The target was a RidA family protein from Chloroflexota. Its site was a mostly helical surface with an adjoining loop, where charged and polar side chains lay among hydrophobic ones.

Target sequence: MVRGAAGSRKRQTLPRGGEGDGDALINVAGQVPLDPNGNLVGENDITKQTQFVFEQISTILKAAGGSLSDVVKANIYVTDMSQYAKVAEVRNRYFAVNPPGTTFVEVSKLVKEGFMVEIEVQAAVQL

The binder was an antibody Fv, starting from these heavy and light chains: VH: QVQLVQSGAEVKKPGASVKVSCKAFGYTSTHYDMHWVRQAPGQGLEWVGWIFQILDIINYAQKFQGRVTMTRDTSISTAYMELSRLRSDDTAVYYCARGDSLEPEKEIWGQGTMVTVSS VL: DIQMTQSPSSVSASVGDRVTIACRASESIDFVVNWYQQRPGKAPQLLIYATDSLGSGVPSRFSGSGSGTDFTLTINSLQPEDFATYYCQQNGGGTATFGGGTKLEIK

Co-folded model of the target and the binder:
Amino acid sequence: MVRGAAGSRKRQTLPRGGEGDGDALINVAGQVPLDPNGNLVGENDITKQTQFVFEQISTILKAAGGSLSDVVKANIYVTDMSQYAKVAEVRNRYFAVNPPGTTFVEVSKLVKEGFMVEIEVQAAVQL
Amino acid sequence: QVQLVQSGAEVKKPGASVKVSCKAFGYTSTHYDMHWVRQAPGQGLEWVGWIFQILDIINYAQKFQGRVTMTRDTSISTAYMELSRLRSDDTAVYYCARGDSLEPEKEIWGQGTMVTVSS
Amino acid sequence: DIQMTQSPSSVSASVGDRVTIACRASESIDFVVNWYQQRPGKAPQLLIYATDSLGSGVPSRFSGSGSGTDFTLTINSLQPEDFATYYCQQNGGGTATFGGGTKLEIK
Repeated sequence: MVRGAAGSRKRQTLPRGGEGDGDALINVAGQVPLDPNGNLVGENDITKQTQFVFEQISTILKAAGGSLSDVVKANIYVTDMSQYAKVAEVRNRYFAVNPPGTTFVEVSKLVKEGFMVEIEVQAAVQL
Repeated sequence: QVQLVQSGAEVKKPGASVKVSCKAFGYTSTHYDMHWVRQAPGQGLEWVGWIFQILDIINYAQKFQGRVTMTRDTSISTAYMELSRLRSDDTAVYYCARGDSLEPEKEIWGQGTMVTVSS
Repeated sequence: DIQMTQSPSSVSASVGDRVTIACRASESIDFVVNWYQQRPGKAPQLLIYATDSLGSGVPSRFSGSGSGTDFTLTINSLQPEDFATYYCQQNGGGTATFGGGTKLEIK
């Protein structure tokens, strides 16, 4: 719990992360199927939306020095649970190495019309 | 049109190795997975292993661990499966199959490569 | 590795019949079972992916269902071209496993 605590507020130097028990805990906010221009990716296609969302998460984790294999918990929100198997198929490929604990929930709606899936993850990255 | 073309039939002696190639034509996607599946004469399908291209993940069935190597040369759109220390019960047709993660309803199979292991 | 037990091993049926093929996993899996058709002398072809979704060009008389350990392939109104062997495949544990196959013979 004390990893880097003394240096993180006042130093502007980036610590290189801890060793073993000092891994950085990274919370990735819920990712939605929007490209950088704000356009929906995979309209009416939950498989394409899920794949895009996982690639966004992968990109974010890589920028933090990690990968999808560092994910320890994932929460998956869908608007239609009858399409669970399509989402699970994509998840199983992206989490094929060191699969995390996963929570899978149907919600009445996501923030914008057309979104069928949102995924948030927590990763433990050795920096 | 999209297709997979495999290398020709091979006859090998026990203890040798075989390397089967699988060349893809008409593909432009980088979002794919490649499977290798074999079928002994008169028998069912047996999964050998898989490559998930995006994350560069390779997994082998436990039965083949230590004897199989899957590689690829993306410059010529070709995947390879090498099986070493061959035994007579490795005699089978070996298939490659390629799924497209963006079009999961489409999965293309090669024509198969017969590998015969005999003295 | 997850074992997939497929039944029956063979079935004879007439054109127009409904046929159901069962596949059971040795442990609960996350709704990812594929079904394949293999005609004699041909490579397998995808019929059903993600348990219940039709592969490209697959007629609507084919359907898949199931959850947990128990999965089925149903063929409504059997046609002469449906003579083949059918395989289930699980893909949920970082590897894949085929069932033993079901040979469908048309009378």

Nothing was measured in a laboratory: structures and outcomes alike were computed. Numbering runs sequentially along each chain, and residues not marked heavy or light belong to the target.

Initially, the heavy chain's CDR-H2 loop covered target Arg93, Tyr94, Ala96 and Val97, while the light chain lay along the helix from Ala85 to Asn92. Each variant was made from, and compared with, the best design so far, called the incumbent.

## Variant 1

Introduced into the binder, heavy p.Ile57Met severely compromised predicted affinity. The CDR-H2 isoleucine had rested against target Val97, and with methionine no reliable pose emerged. A compact, branched side chain probably suited this spot better than a long, flexible one.

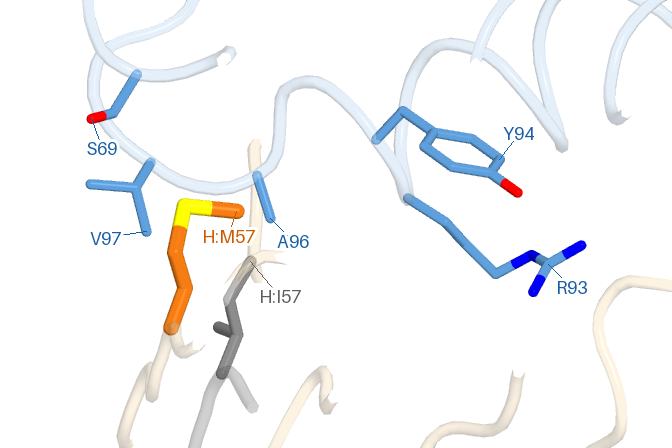
Heavy p.Ile57Met near target Ala96 and Val97, with the old side chain gray, the new one orange and target residues blue. The close-ups each come from a single predicted structure, whose polar contacts are dashed; some don't hold up in repeat predictions, and the text doesn't count them.

## Variant 2

The model's output for heavy p.Phe52Tyr + light p.Val32Phe was greatly impaired binding. Heavy Phe52 had lain against target Arg93 and Tyr94, and light Val32 against Glu89. The complex could not be placed confidently; either the added hydroxyl or the new ring may have crowded the interface.

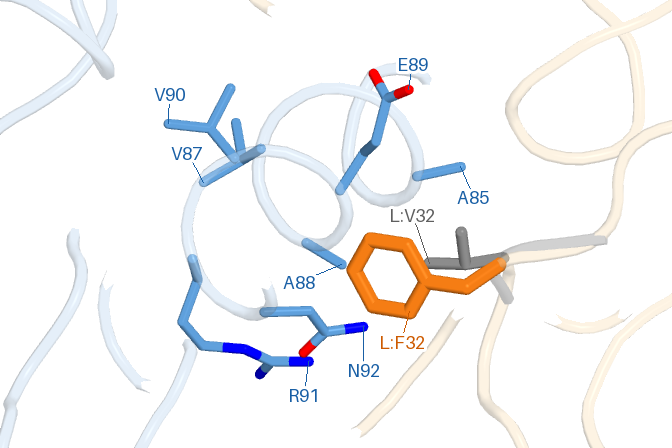
Light p.Val32Phe, laid onto the incumbent's pose, near target Ala88 and Glu89.

## Variant 3

Modeling suggested that, upon heavy p.Leu55Trp, the binder lost much of its affinity. The leucine had made hydrophobic contact with target Leu68 and Tyr94. Tryptophan left the pose uncertain, perhaps because its indole was too large.

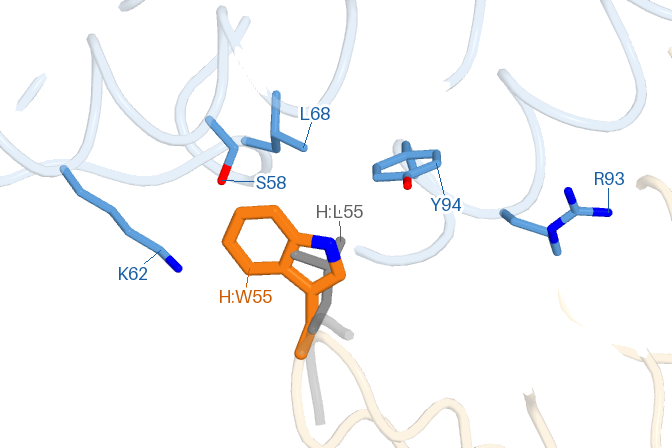
Heavy p.Leu55Trp, laid onto the incumbent's pose, near target Leu68 and Tyr94.

## Variant 4

In the prediction, heavy p.Pro104His + light p.Asp30Leu hurt binding badly. Heavy Pro104 had touched target Thr47, and light Asp30 had formed a salt bridge with Arg91. No trustworthy pose remained. Leucine cannot pair with a charge, although losing proline's rigidity in CDR-H3 might also have mattered.

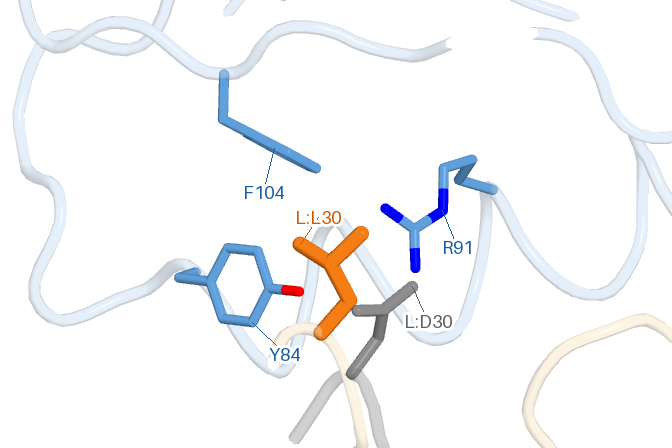
Light p.Asp30Leu near target Tyr84 and Arg91.

## Variant 5

Light p.Ala50Glu gave a sharply reduced computed affinity. The small CDR-L2 alanine had sat against target Ala85 and Lys86, and glutamate yielded no dependable pose. Its bulk and cost of desolvation plausibly outweighed any attraction to the lysine.

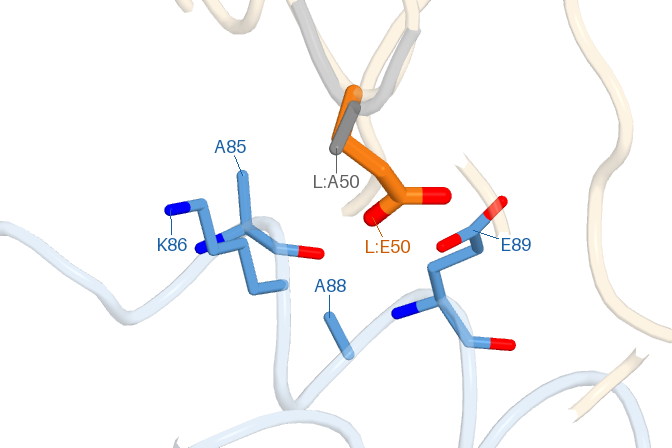
Light p.Ala50Glu, laid onto the incumbent's pose, near target Ala85 and Lys86.

## Variant 6

For light p.Asp30Met + light p.Gly92Tyr, the model returned much weaker binding. Methionine could not keep the salt bridge to target Arg91, and tyrosine added a ring where glycine had only grazed Asn92. The pose was unresolved, and either swap could have been responsible.

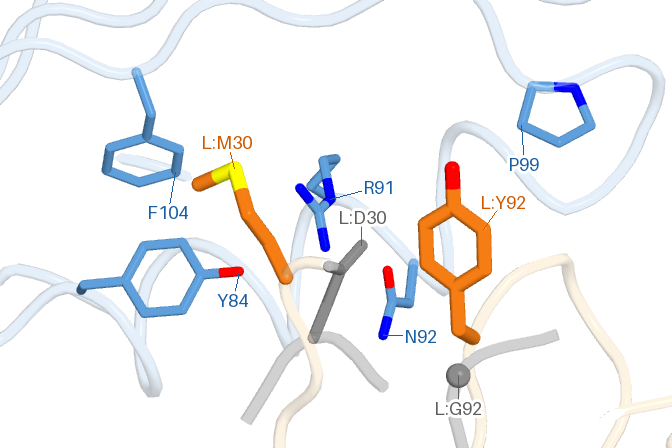
Light p.Asp30Met + light p.Gly92Tyr near target Arg91 and Asn92.

## Variant 7

Upon light p.Thr51Phe + light p.Gly92Ala, the binder lost modeled affinity, so the starting design remained the incumbent. The original residues had merely brushed target Ala85 and Asn92, respectively, and the variant had no reliable pose. Such faint contacts did not explain the loss.

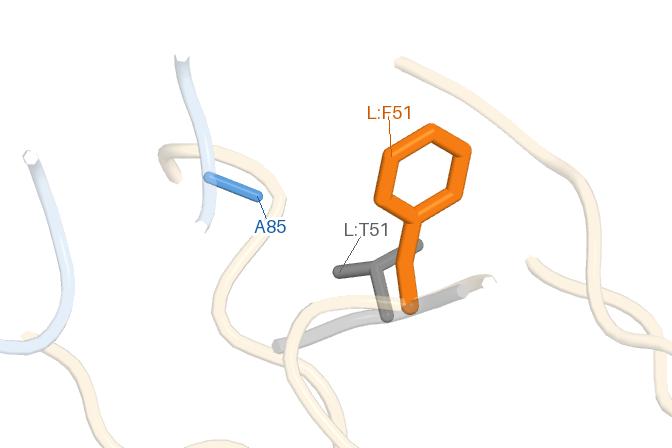
Light p.Thr51Phe near target Ala85.

## Variant 8

As computed, light p.Gly93Tyr helped binding greatly, and this variant became the incumbent. The CDR-L3 glycine had held no stable contact. Tyrosine hydrogen-bonded to target Arg91 and packed against Arg91, Asn92, Phe95 and Pro99, apparently covering unused surface with its ring.

Elsewhere, light Asp30 and light Gly94 gained backbone hydrogen bonds to target Arg91 and Asn92, respectively, and heavy Leu102 reached Lys48. Heavy His31 lost its hydrogen bond to target Glu55, and heavy Leu55 left Leu68.

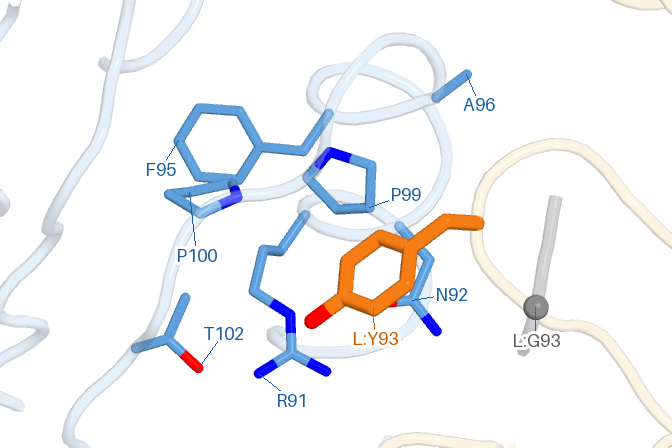
Light p.Gly93Tyr near target Arg91, Asn92, Phe95 and Pro99.

## Variant 9

Introduced together, heavy p.Leu102Asn + light p.Tyr93Asn severely compromised predicted affinity. The heavy-chain asparagine only skimmed target Lys48 and Gln51, where leucine had packed, and the light-chain asparagine kept none of tyrosine's contacts. The pose shifted. Both small polar replacements probably buried too little surface.

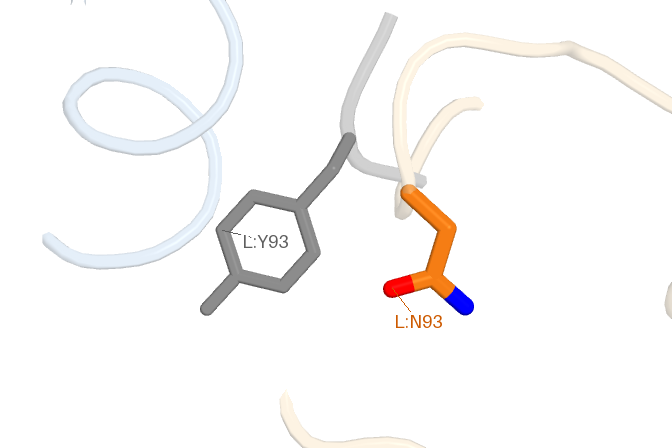
Light p.Tyr93Asn, with the old binder laid onto the new pose and no target residue close enough to draw.

## Variant 10

The model's output for light p.Phe31Ile + light p.Thr51Asn was improved binding, and both swaps were carried forward. Light Asn51 settled against target Ala85, which threonine had scarcely reached, while light Ile31 gave up a marginal contact with Asn92. Light Asp30 lost its backbone bond to target Arg91. The closer CDR-L2 fit may have helped, but neither swap was tested alone.

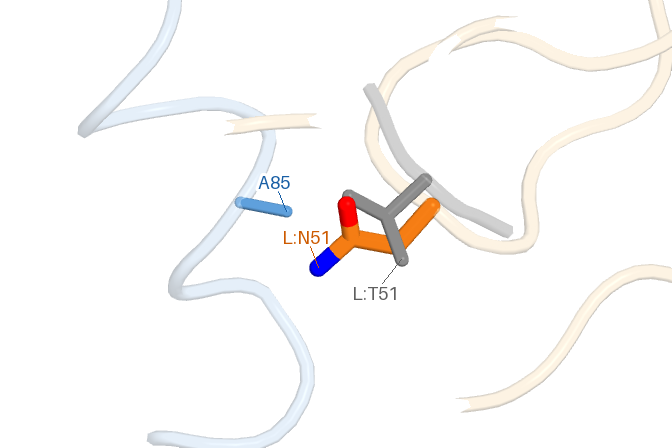
Light p.Thr51Asn near target Ala85.

## Variant 11

Modeling suggested that heavy p.Pro104His + light p.Tyr93Glu cost the binder much of its affinity. Histidine exchanged proline's contact with target Thr47 for hydrogen bonds to Glu89 and Arg93. Glutamate abandoned tyrosine's patch and touched target Lys10, a loss that the new bonds apparently could not repay.

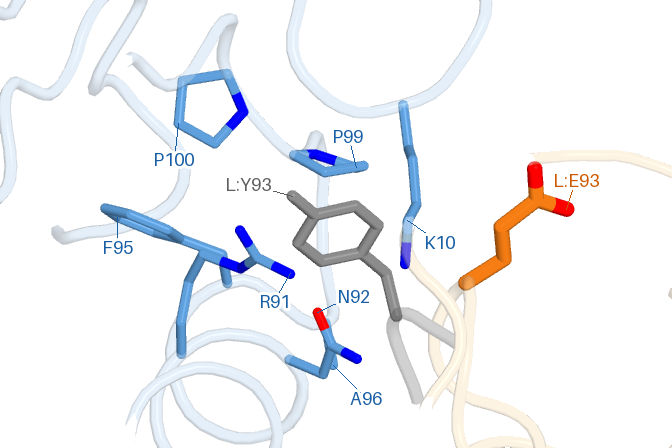
Light p.Tyr93Glu near target Lys10, Arg91 and Phe95.

## Variant 12

In the prediction, heavy p.Phe52His + heavy p.Leu55Asn hurt binding badly. Both original residues had leaned on target Tyr94, the phenylalanine also on Arg93, and neither replacement kept a lasting contact. This part of CDR-H2 seemed to need hydrophobic side chains.

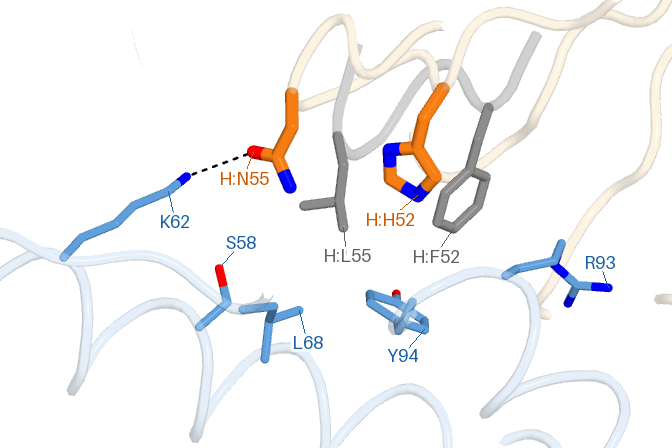
Heavy p.Phe52His + heavy p.Leu55Asn near target Arg93 and Tyr94.

## Variant 13

Introduced alone, light p.Tyr93Glu gave a far lower computed affinity. Tyrosine's hydrogen bond and packing vanished, the pose moved, and light Asp30 traded its backbone bond to target Asn92 for a hydrogen bond to Tyr84. A charge complementary to target Arg91 was evidently no substitute for the ring.

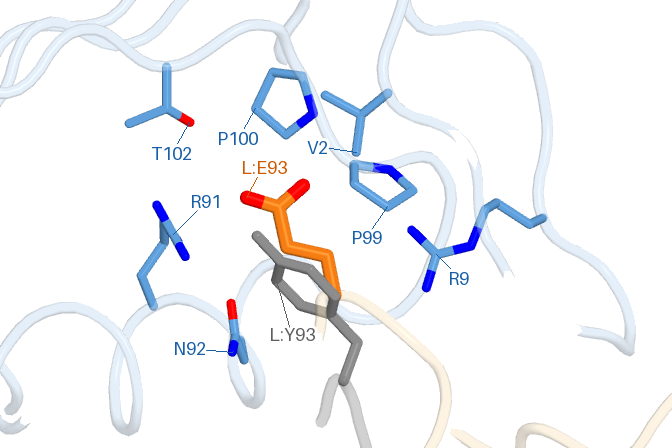
Light p.Tyr93Glu near target Arg91, Asn92 and Pro99.

## Variant 14

For heavy p.Pro104Arg + light p.Gly94Arg, the model returned greatly impaired binding. In place of proline's contact with target Thr47, heavy Arg104 hydrogen-bonded to Gln51 and formed a salt bridge with Glu89, but approached the positive Arg93. Light Arg94 found no steady partner where glycine had skimmed target Asn92 and Ala96. The pose shifted, costing heavy Trp50 and light Asp30 some contacts, perhaps through repulsion or bulk.

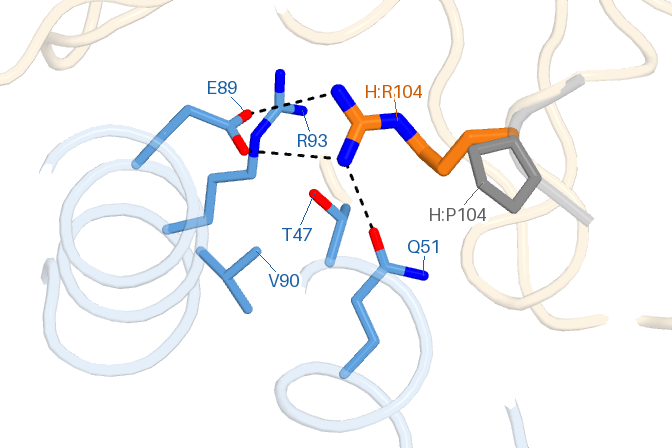
Heavy p.Pro104Arg near target Gln51, Glu89 and Arg93, with the old binder laid onto the new pose.

## Variant 15

Upon heavy p.Ile54Met + light p.Tyr49Lys, the binder lost modeled affinity. Heavy Met54 lay against target Glu55, whereas isoleucine had contacted Tyr94. In the framework, light Lys49 turned a faint contact with target Glu89 into a salt bridge. That pairing may have been worth less than the lost hydrophobic packing.

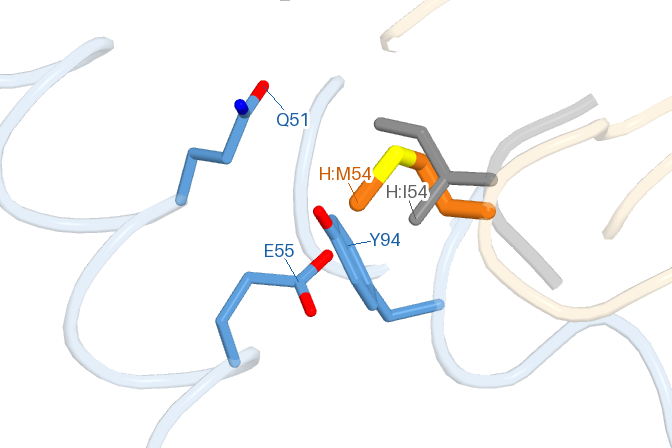
Heavy p.Ile54Met near target Glu55 and Tyr94.

## Variant 16

As computed, heavy p.Ile54Pro + heavy p.Ser101Ile helped binding, and both swaps entered the incumbent. Proline preserved the contact with target Tyr94. In CDR-H3, serine had hardly reached target Thr47 and Arg93, whereas isoleucine nestled among Gln51, Val90, Arg93 and Tyr94. Added burial was a likely cause, though proline may also have stiffened CDR-H2.

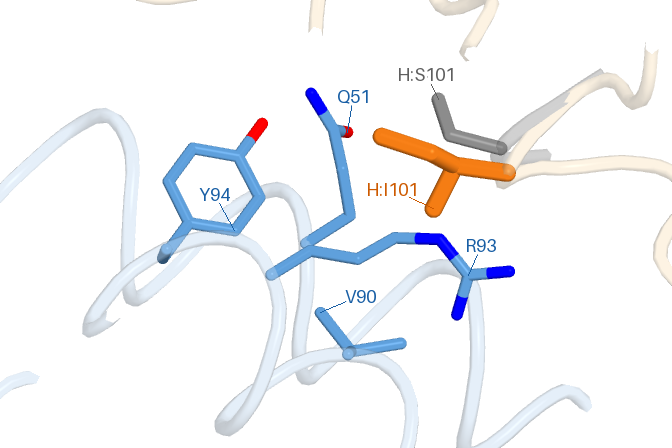
Heavy p.Ser101Ile near target Gln51, Val90, Arg93 and Tyr94.

## Variant 17

Introduced together, heavy p.Asp33Ser + light p.Tyr93Trp compromised predicted affinity. In CDR-H1, serine reduced a salt bridge with target Arg93 to a hydrogen bond. Tryptophan kept tyrosine's packing partners but lacked its hydrogen bond to target Arg91. Either polar loss could have accounted for the decline, which came despite new hydrogen bonds from light Asp30.

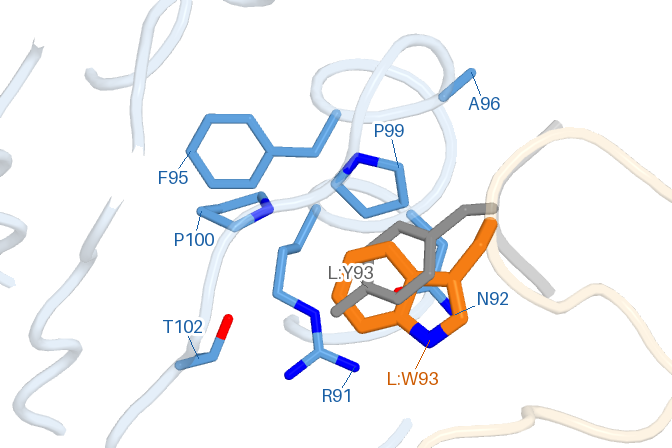
Light p.Tyr93Trp near target Arg91, Asn92, Phe95 and Pro99.

## What the predictions favored

Variant 16 was the best overall, with a confidently modeled interface and far better predicted binding than the start. It carried heavy p.Ile54Pro + heavy p.Ser101Ile + light p.Phe31Ile + light p.Thr51Asn + light p.Gly93Tyr.

Final sequences: VH: QVQLVQSGAEVKKPGASVKVSCKAFGYTSTHYDMHWVRQAPGQGLEWVGWIFQPLDIINYAQKFQGRVTMTRDTSISTAYMELSRLRSDDTAVYYCARGDILEPEKEIWGQGTMVTVSS VL: DIQMTQSPSSVSASVGDRVTIACRASESIDIVVNWYQQRPGKAPQLLIYANDSLGSGVPSRFSGSGSGTDFTLTINSLQPEDFATYYCQQNGYGTATFGGGTKLEIK

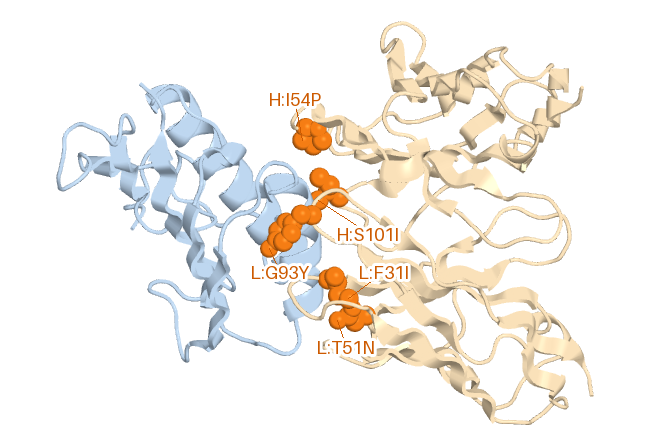
The final complex, with the target pale blue, the binder pale orange and side chains that differ from the start as orange spheres.

The predictions most clearly favored tyrosine at light 93, packed against target Phe95 and Pro99 and hydrogen-bonded to Arg91. They also favored a hydrophobic cover over target Arg93, Tyr94, Ala96 and Val97, supplied by heavy Trp50, heavy Phe52, heavy Pro54, heavy Leu55, heavy Ile57 and heavy Ile101. In the best design, aspartates at light 30 and heavy 33 paired with target Arg91 and Arg93, while compact residues at light 32, light 50 and light 51 fitted along the helix.

Single swaps argued against glutamate at light 50 or light 93, tryptophan at heavy 55 and methionine at heavy 57. Paired swaps cautioned, less directly, against removing either aspartate, replacing heavy Leu102 or heavy Pro104, or enlarging light Gly92 or light Gly94. New salt bridges brought no predicted gain in variants that also gave up established packing.